User: Which surface of the target, the ribonuclease VapC from an unclassified Sulfurimonas, does this nanobody cover?

Target sequence: MALLIDTCIIIDYLRGNSKIDLSKEEILINPVVELEILQGVRNKREQKDALRLMESFGHLEYSTQCFNLAKILILRYSLSHSLKLPDALIAASCLIYDLPLWTYNTKDFAYIEGMRIYQEGNDDGK

Starting nanobody: EVQLVESGGGLVQAGGSLRLSCVASGITLSGRVLAWYRQPPGNERDWVATIFREDTLYADSVKGRFTVSRDNAKNTLYLQMNSLEPEDTATYYCWDDRDDIWGQGTLVTVSS

Computed backbone of the complex, before any changes:
């Protein structure tokens, strides 16, 4: 199943702080996530590691409607829920392409109508 | 199969009104981010309006004159065009990025 992965999970993975299995799903990033990862590295070694890891991901291309939808989302949620520009662009990609989002920051996205949050490990047959 | 079919175009005098329809089959329009585009003769396609749920956004050139709406029960997207001007002459398309599909378009000609 394809999903869009948020910056926070990738940074955590790169620094060895989690043992999440990135091979289980088809991982996609959009340009915002890619740039945030590259902005967040601390040195050239991390930068090389990040570039190498992202080569294994699918990369969503820019959609002309991404910025129109982000504007809609900011108009609707910025004052009420403090929606920030990067999160608006990430949410827009998810909504346009019907992709679940994998993020630690579920509260930053859950109020957005139509958003689906990926829940790791929910296949236990309950 | 997924299809978008536009209709409602025609010849109208300046100051007139038209309502365009885009009927979808093979997909449900509810919950999708949808847009209208137009292509004037000999020019590139221009964005006209976007709708997501209850929210709309318009190009400056049509704001106040055009209204996009959706009827989920009929799986149909609409564009109400009022106070038409000759510069509105174009083929109008509905658009859904998720399936990367365009309809065939419907021609609107506004005569002076």
């Amino acid at each position: 199943m394809a999903l869009l992965i948020d910056t926070c999970i990738i940074i955590d993975y790169l620094r060895g702080n989690s043992k999440i299995d990135l091979s289980k799903e088809e991982i996609l990033i959009n340009p915002v996530v890619e740039l945030e990862i590259l902005q967040g590295v601390r040195n050239k070694r991390e930068q090389k590691d990040a570039l190498r890891l992202m080569e294994s991901f699918g990369h969503l291309e820019y959609s002309t409607q991404c910025f129109n939808l982000a504007k809609i989302l900011i108009l609707r949620y910025s004052l009420s829920h403090s929606l920030k520009l990067p999160d608006a662009l990430i949410a827009a990609s998810c909504l346009i392409y019907d992709l679940p989002l994998w993020t630690y920051n579920t509260k930053d996205f859950a109020y957005i109508e139509g958003m689906r949050i990926y829940q790791e490990g929910n296949d236990d047959g309950k | 199969e997924v299809q978008l079919v536009e209709s409602g175009g025609g010849l109208v005098q300046a100051g007139g009104s038209l309502r365009l329809s885009c009927v979808a089959s093979g997909i449900t329009l509810s919950g999708r981010v949808l847009a209208w585009y137009r292509q004037p003769p000999g020019n590139e396609r221009d964005w006209v309006a976007t709708i997501f749920r209850e929210d709309t956004l318009y190009a400056d050139s049509v704001k106040g004159r055009f209204t996009v709406s959706r009827d989920n029960a009929k799986n149909t997207l609409y564009l109400q065009m009022n106070s038409l001007e000759p510069e509105d002459t174009a083929t109008y398309y509905c658009w859904d990025d998720r399936d990367d599909i365009w309809g065939q378009g419907t021609l609107v000609t506004v005569s002076s």

Advisor: A mostly helical patch, where the target's hydrophobic Leu69, Ile72, Leu95 and Ile96 lie among polar Gln65 and Asn68 and charged Arg76, Asp98 and Glu113. Numbering runs sequentially along each chain, without an antibody scheme. All structures and effects here come from comparing computed models, not from measurements. Each step alters the template, the best binder so far.

User: Is complex formation favoured or disfavoured by p.Phe52Tyr, p.Leu57Ala and p.Asp97Asn?

Advisor: Favoured, by prediction. The pose shifts, and in CDR2, Tyr52 keeps the old ring's contact with target Leu69 while adding hydrogen bonds to Tyr77 and the Glu113 backbone. Ala57 gives up target Lys71. In CDR3, Asn97 trades a hydrogen bond with target Ser63 for one with the Leu95 backbone. No replacement can be credited alone, but all three enter the template.

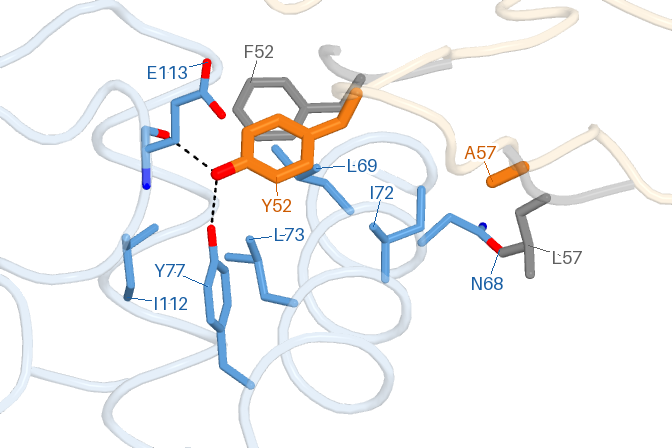
p.Phe52Tyr and p.Leu57Ala near target Asn68, Ile72, Tyr77 and Glu113, with old side chains gray, new ones orange and target residues blue. Each close-up shows one of several predicted models, with close polar atoms joined by dashes; the discussion ignores those that don't recur across predictions.

User: Is the interaction likely to be reinforced by p.Arg53Tyr?

Advisor: Yes, likely reinforced. Arg53 forms a salt bridge with target Glu113 but sits near the like-charged Arg76. Tyr53 still rests against Glu113, and relief from repulsion may outweigh losing both that bridge and the bond from binder Tyr52 to target Tyr77. This becomes the template.

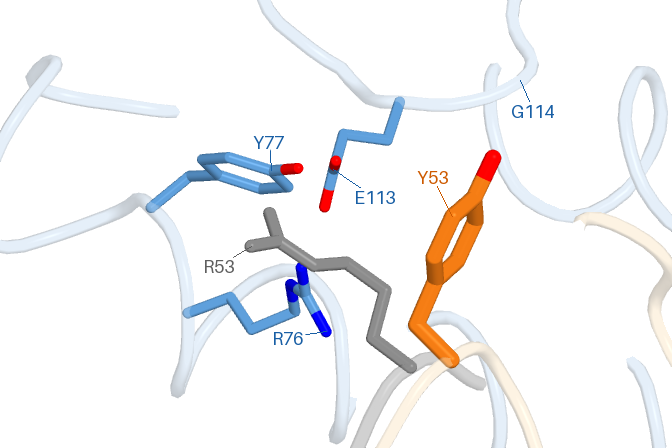
p.Arg53Tyr beside target Arg76 and Glu113.

User: Is binding enhanced by the variant with p.Ala35Val, p.Tyr53Phe, p.Ala57Val and p.Asn97Gln?

Advisor: No, it is predicted to be greatly diminished. Both valines touch more of the target, and Phe53 stays on its Glu113. Gln97, however, abandons the target's Leu95 backbone for Ser63 and Tyr97, while framework Trp47 loses target Thr64 and Gln65. The added bulk may unseat the binder.

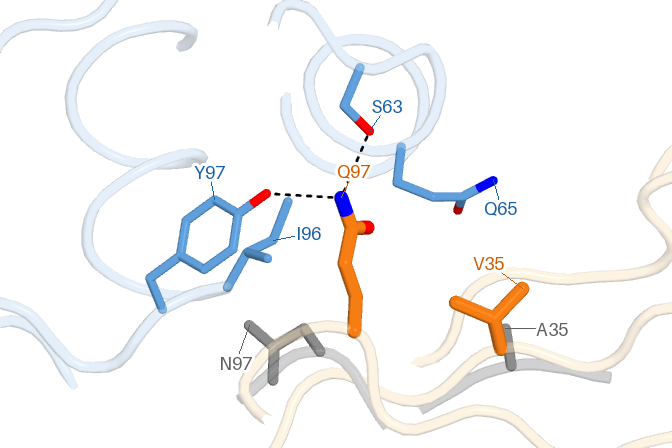
p.Asn97Gln and p.Ala35Val near target Ser63, Gln65 and Tyr97, with the old binder laid onto the new pose.

User: Would p.Thr56Ser, p.Tyr58Gly and p.Asn97Pro hurt how this binder sticks?

Advisor: Yes, they are predicted to hurt. Pro97 still touches target Ile96 but cannot donate a hydrogen bond to the Leu95 backbone, a plausible cost. Ser56 grazes target Ile72 as threonine does, and Gly58 loses a faint contact with Asn68.

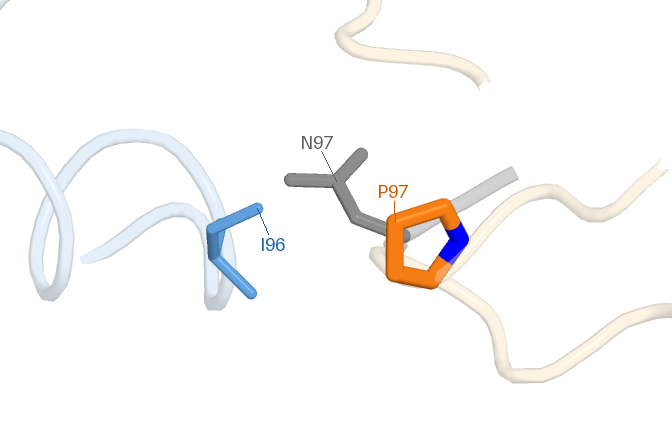
p.Asn97Pro beside target Ile96, with the old binder laid onto the new pose.

User: Do p.Val33Phe, p.Glu54Trp and p.Asn97Trp favour or disfavour the complex?

Advisor: They strongly disfavour it in the prediction, which finds no reliable arrangement. Large rings replace Val33 and Asn97 beside target Leu95 and Ile96, where room may be short, and Glu54's salt bridge to target Arg76 is sacrificed.

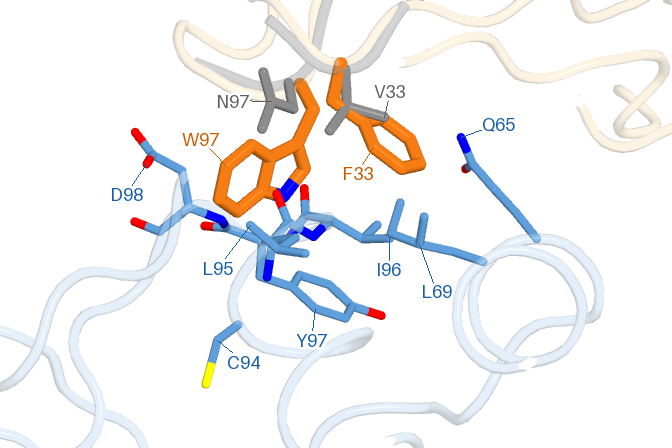
p.Asn97Trp and p.Val33Phe laid onto the earlier pose, near target Leu95 and Ile96.

User: Are p.Tyr52His, p.Tyr53Asp and p.Thr56Phe likely to reinforce the interaction?

Advisor: No, they likely undermine it badly, and the binder's placement becomes uncertain. Histidine may not fill Tyr52's place against target Leu69, Leu73 and Leu95, and Asp53 would bring negative charge toward target Glu113.

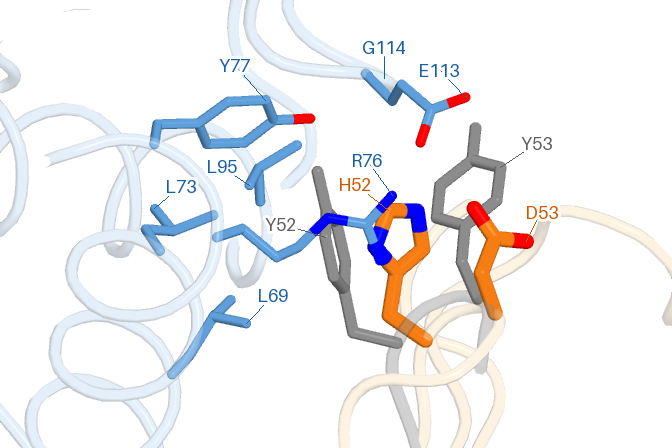
p.Tyr52His and p.Tyr53Asp laid onto the earlier pose, near target Leu69, Leu73 and Glu113.

User: Does p.Val33Leu enhance binding?

Advisor: No, predicted binding is sharply diminished. In CDR1, Val33 only brushes target Leu95 and Ile96, whereas leucine presses against both and Leu69. Yet binder Ala57 loses target Ile72, and binder Arg98 loses target Asp98. The longer side chain may wedge the surfaces apart.

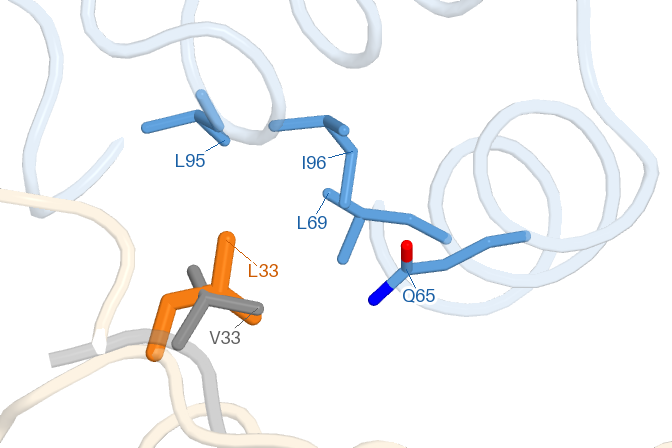
p.Val33Leu among target Leu69, Leu95 and Ile96.

User: Would p.Ala57Lys hurt the binder's hold?

Advisor: Yes, it is predicted to hurt severely, leaving no trustworthy pose. Ala57 lies against target Ile72, a hydrophobic spot that probably suits a long, charged side chain poorly.

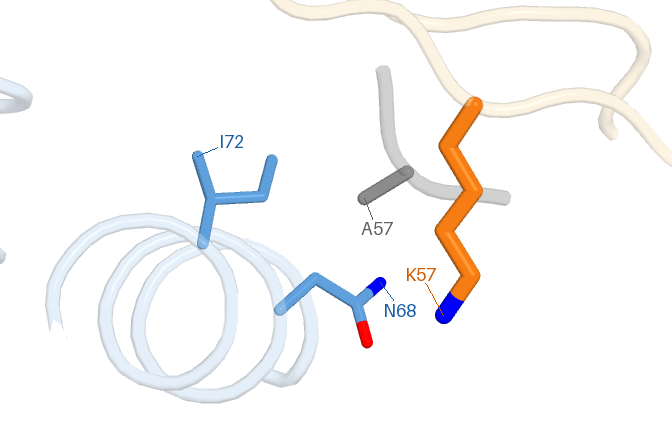
p.Ala57Lys near target Asn68 and Ile72.

User: Is complex formation favoured or disfavoured by p.Arg98Tyr?

Advisor: Strongly disfavoured, as modelled. Both side chains touch target Asp98, so the contacts alone don't explain the drop. Losing a positive charge beside that acid is a possible cause.

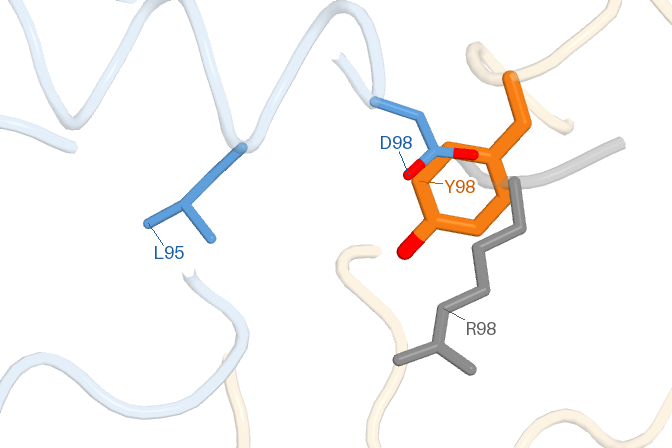
p.Arg98Tyr near target Leu95 and Asp98.

User: Are p.Tyr52Glu, p.Tyr53Gln and p.Glu54Asp likely to strengthen the interaction?

Advisor: No, they likely weaken it greatly, and no dependable complex emerges. Two rings vanish from CDR2, Glu52 would put a charge among the target's leucines, and the shorter Asp54 might not reach target Arg76.

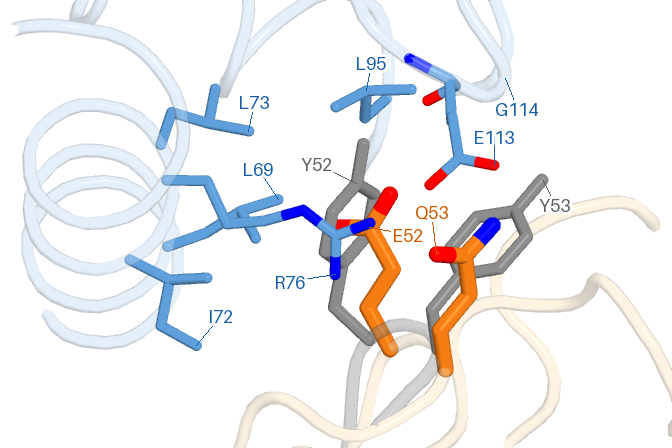
p.Tyr52Glu and p.Tyr53Gln laid onto the earlier pose, near target Leu69, Leu73, Arg76 and Glu113.

User: Is binding enhanced by p.Ala35Thr, p.Thr50Arg, p.Thr56Ala and p.Trp95Ser?

Advisor: No, it is expected to fall steeply, with the docking left unresolved. In the template, Thr50 hydrogen-bonds to target Gln65 and Trp95 covers target Ile96. Arginine may be too long for the first role and serine too small for the second.

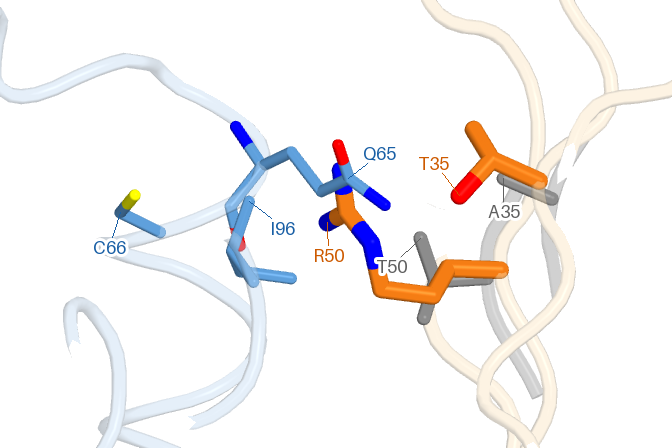
p.Thr50Arg and p.Ala35Thr laid onto the earlier pose, near target Gln65 and Ile96.

User: Would p.Tyr52Phe, p.Glu54Tyr and p.Asp55Val hurt how it sticks?

Advisor: Yes, they are predicted to hurt a great deal, and the pose is doubtful. Both acids that pair with target Arg76 disappear, along with the hydroxyl available to bond with the target's Glu113 backbone. Their separate costs are unknown.

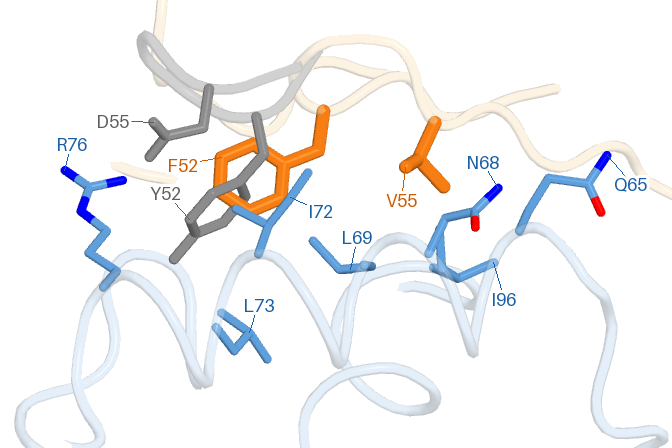
p.Tyr52Phe and p.Asp55Val near target Leu69, Ile72 and Arg76.

User: Do p.Thr50Ile, p.Tyr53Pro and p.Asn97Arg favour or disfavour the complex?

Advisor: They heavily disfavour it in the model, which cannot place the binder with confidence. Ile50 lacks a hydroxyl for target Gln65, Pro53 could distort CDR2, and Arg97 is much longer than the asparagine bonded to the target's Leu95 backbone.

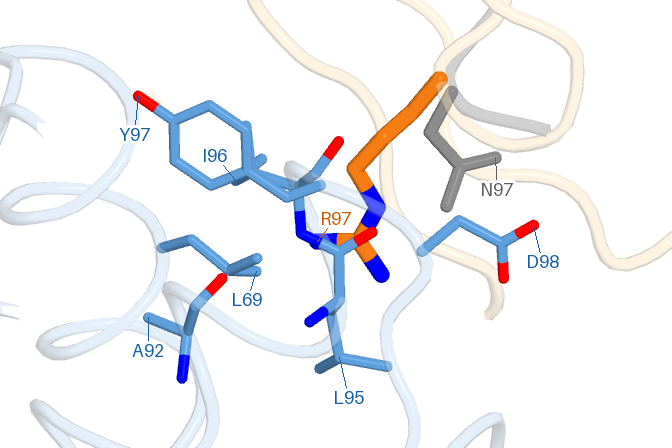
p.Asn97Arg laid onto the earlier pose, near target Leu95, Ile96 and Asp98.

User: Is the interaction likely to be reinforced by p.Trp95Phe?

Advisor: No, likely much undermined. The smaller CDR3 ring loses target Ile96, and binder Asn97 loses its bond to the target's Leu95 backbone. Tryptophan's size seems to both cover Ile96 and position the loop.

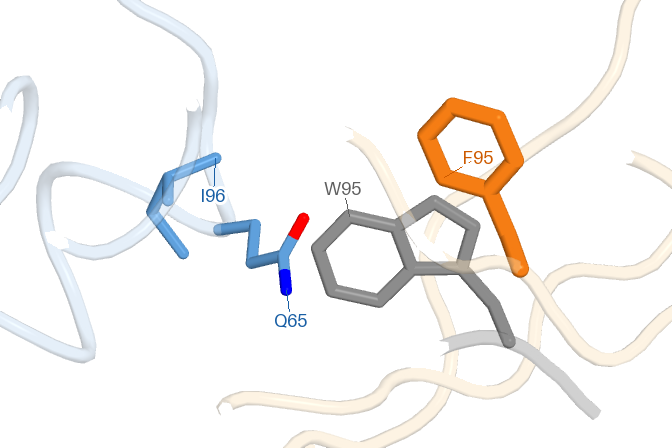
p.Trp95Phe near target Gln65 and Ile96.

User: Is binding enhanced by p.Tyr53Phe on its own?

Advisor: No, it is predicted to be essentially unaltered. Either ring lies against target Glu113, so the hydroxyl appears dispensable, and the drop in step three probably stems from the other replacements. The template keeps Tyr53.

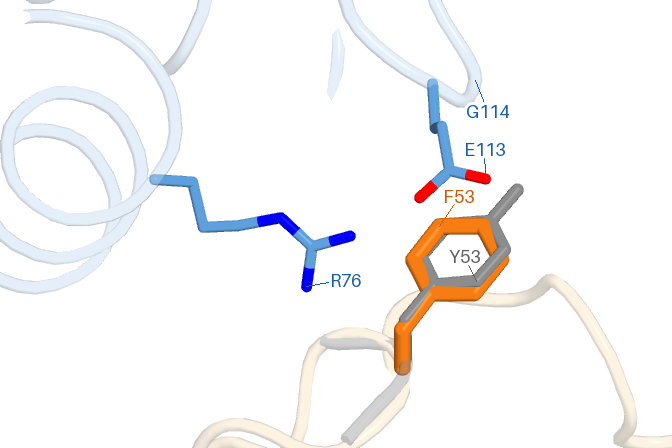
p.Tyr53Phe beside target Arg76 and Glu113.

User: Would p.Arg32Lys, p.Leu34Asn, p.Tyr53Ile and p.Asp99Gly hurt its hold?

Advisor: No, they should help, by prediction. Ile53 touches target Arg76 as well as Glu113, and Gly99 removes a negative charge near target Asp98, which it just grazes. Positions 32 and 34 make no lasting target contact before or after. The gain belongs to the group, and all four join the template.

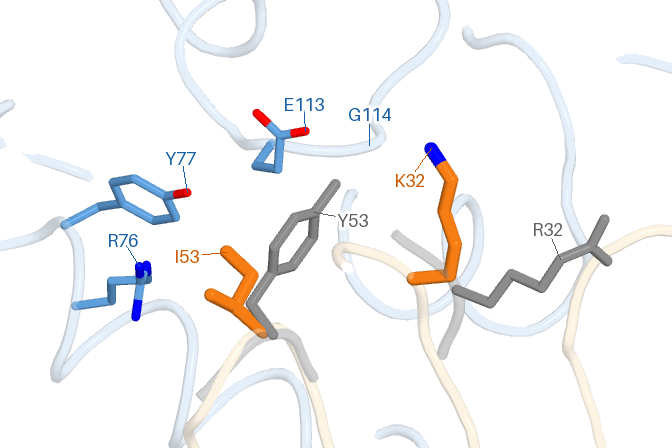
p.Tyr53Ile and p.Arg32Lys, shown with target Arg76, Tyr77 and Glu113.

User: Is complex formation favoured or disfavoured by p.Tyr52Leu, p.Ile53Val and p.Tyr58Val?

Advisor: Strongly disfavoured, the prediction says. In this template, Tyr52 spans the target's hydrophobic patch and bonds to its Tyr77 and Glu113 backbone. Leu52 retains only Leu69 and Ile72. Val53 loses target Glu113, and Val58 a light touch on Asn68. The shrunken CDR2 footprint probably accounts for the loss.

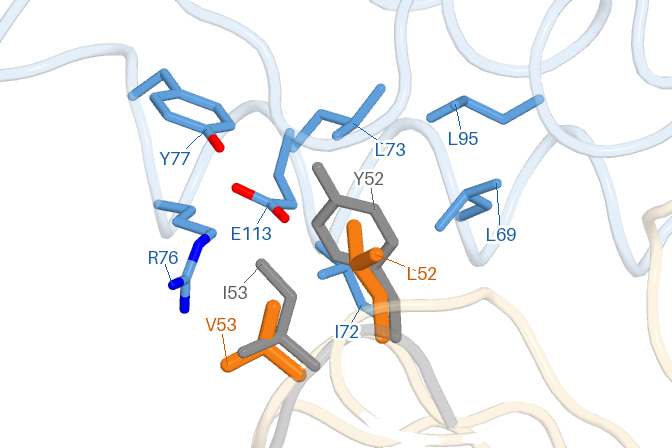
p.Tyr52Leu and p.Ile53Val near target Leu69, Ile72, Tyr77 and Glu113.

User: Are p.Thr56Tyr, p.Trp95Arg and p.Arg98Phe likely to reinforce the interaction?

Advisor: No, they likely undermine it severely. Arg95 lets go of target Ile96, Phe98 hardly reaches target Asp98, and Tyr56 still only skims Ile72. This agrees with the losses from single replacements at binder positions 95 and 98.

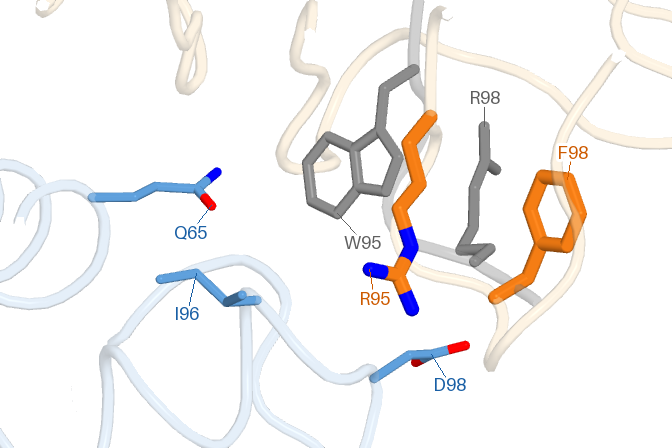
p.Arg98Phe and p.Trp95Arg near target Ile96 and Asp98.

User: Which design comes out best?

Advisor: The template from step sixteen, predicted to bind far better than the start, with a confidently modelled interface. It carries p.Arg32Lys, p.Leu34Asn, p.Phe52Tyr, p.Arg53Ile, p.Leu57Ala, p.Asp97Asn and p.Asp99Gly.

Final sequence: EVQLVESGGGLVQAGGSLRLSCVASGITLSGKVNAWYRQPPGNERDWVATIYIEDTAYADSVKGRFTVSRDNAKNTLYLQMNSLEPEDTATYYCWDNRGDIWGQGTLVTVSS

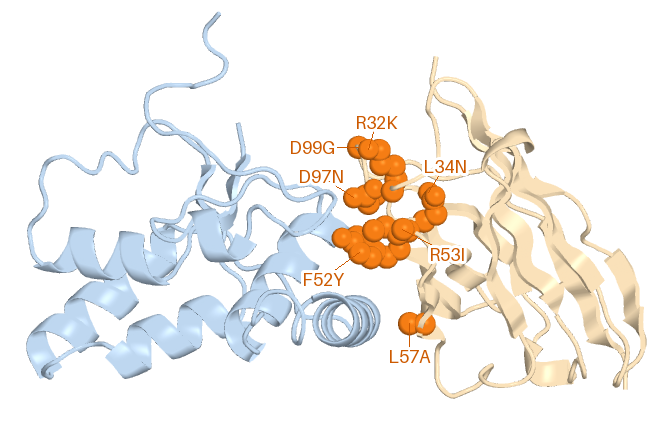
The whole final complex, with the target pale blue, the binder pale orange and side chains that differ from the start as orange spheres.

User: What does this target want from a binder?

Advisor: The predictions favour a CDR2 centred on Tyr52, whose ring covers the target's leucines and whose hydroxyl can bond at the patch's edge. They favour an uncharged, fairly bulky residue at 53 between target Arg76 and Glu113, an acidic Asp55 facing Arg76, and a small Ala57 against Ile72. Binder Tyr37 and Thr50 supply hydrogen bonds to target Gln65, with Trp47 packed alongside.

In CDR3, they favour Trp95 over target Ile96, Asn97 bonded to the target's Leu95 backbone, and Arg98 beside target Asp98. They argue against enlarging Val33, putting lysine at 57, shrinking Trp95 or exchanging Arg98 for a ring. Replacing Tyr52 or Asn97, or removing the CDR2 acids, also looks risky, though that evidence comes only from combined replacements.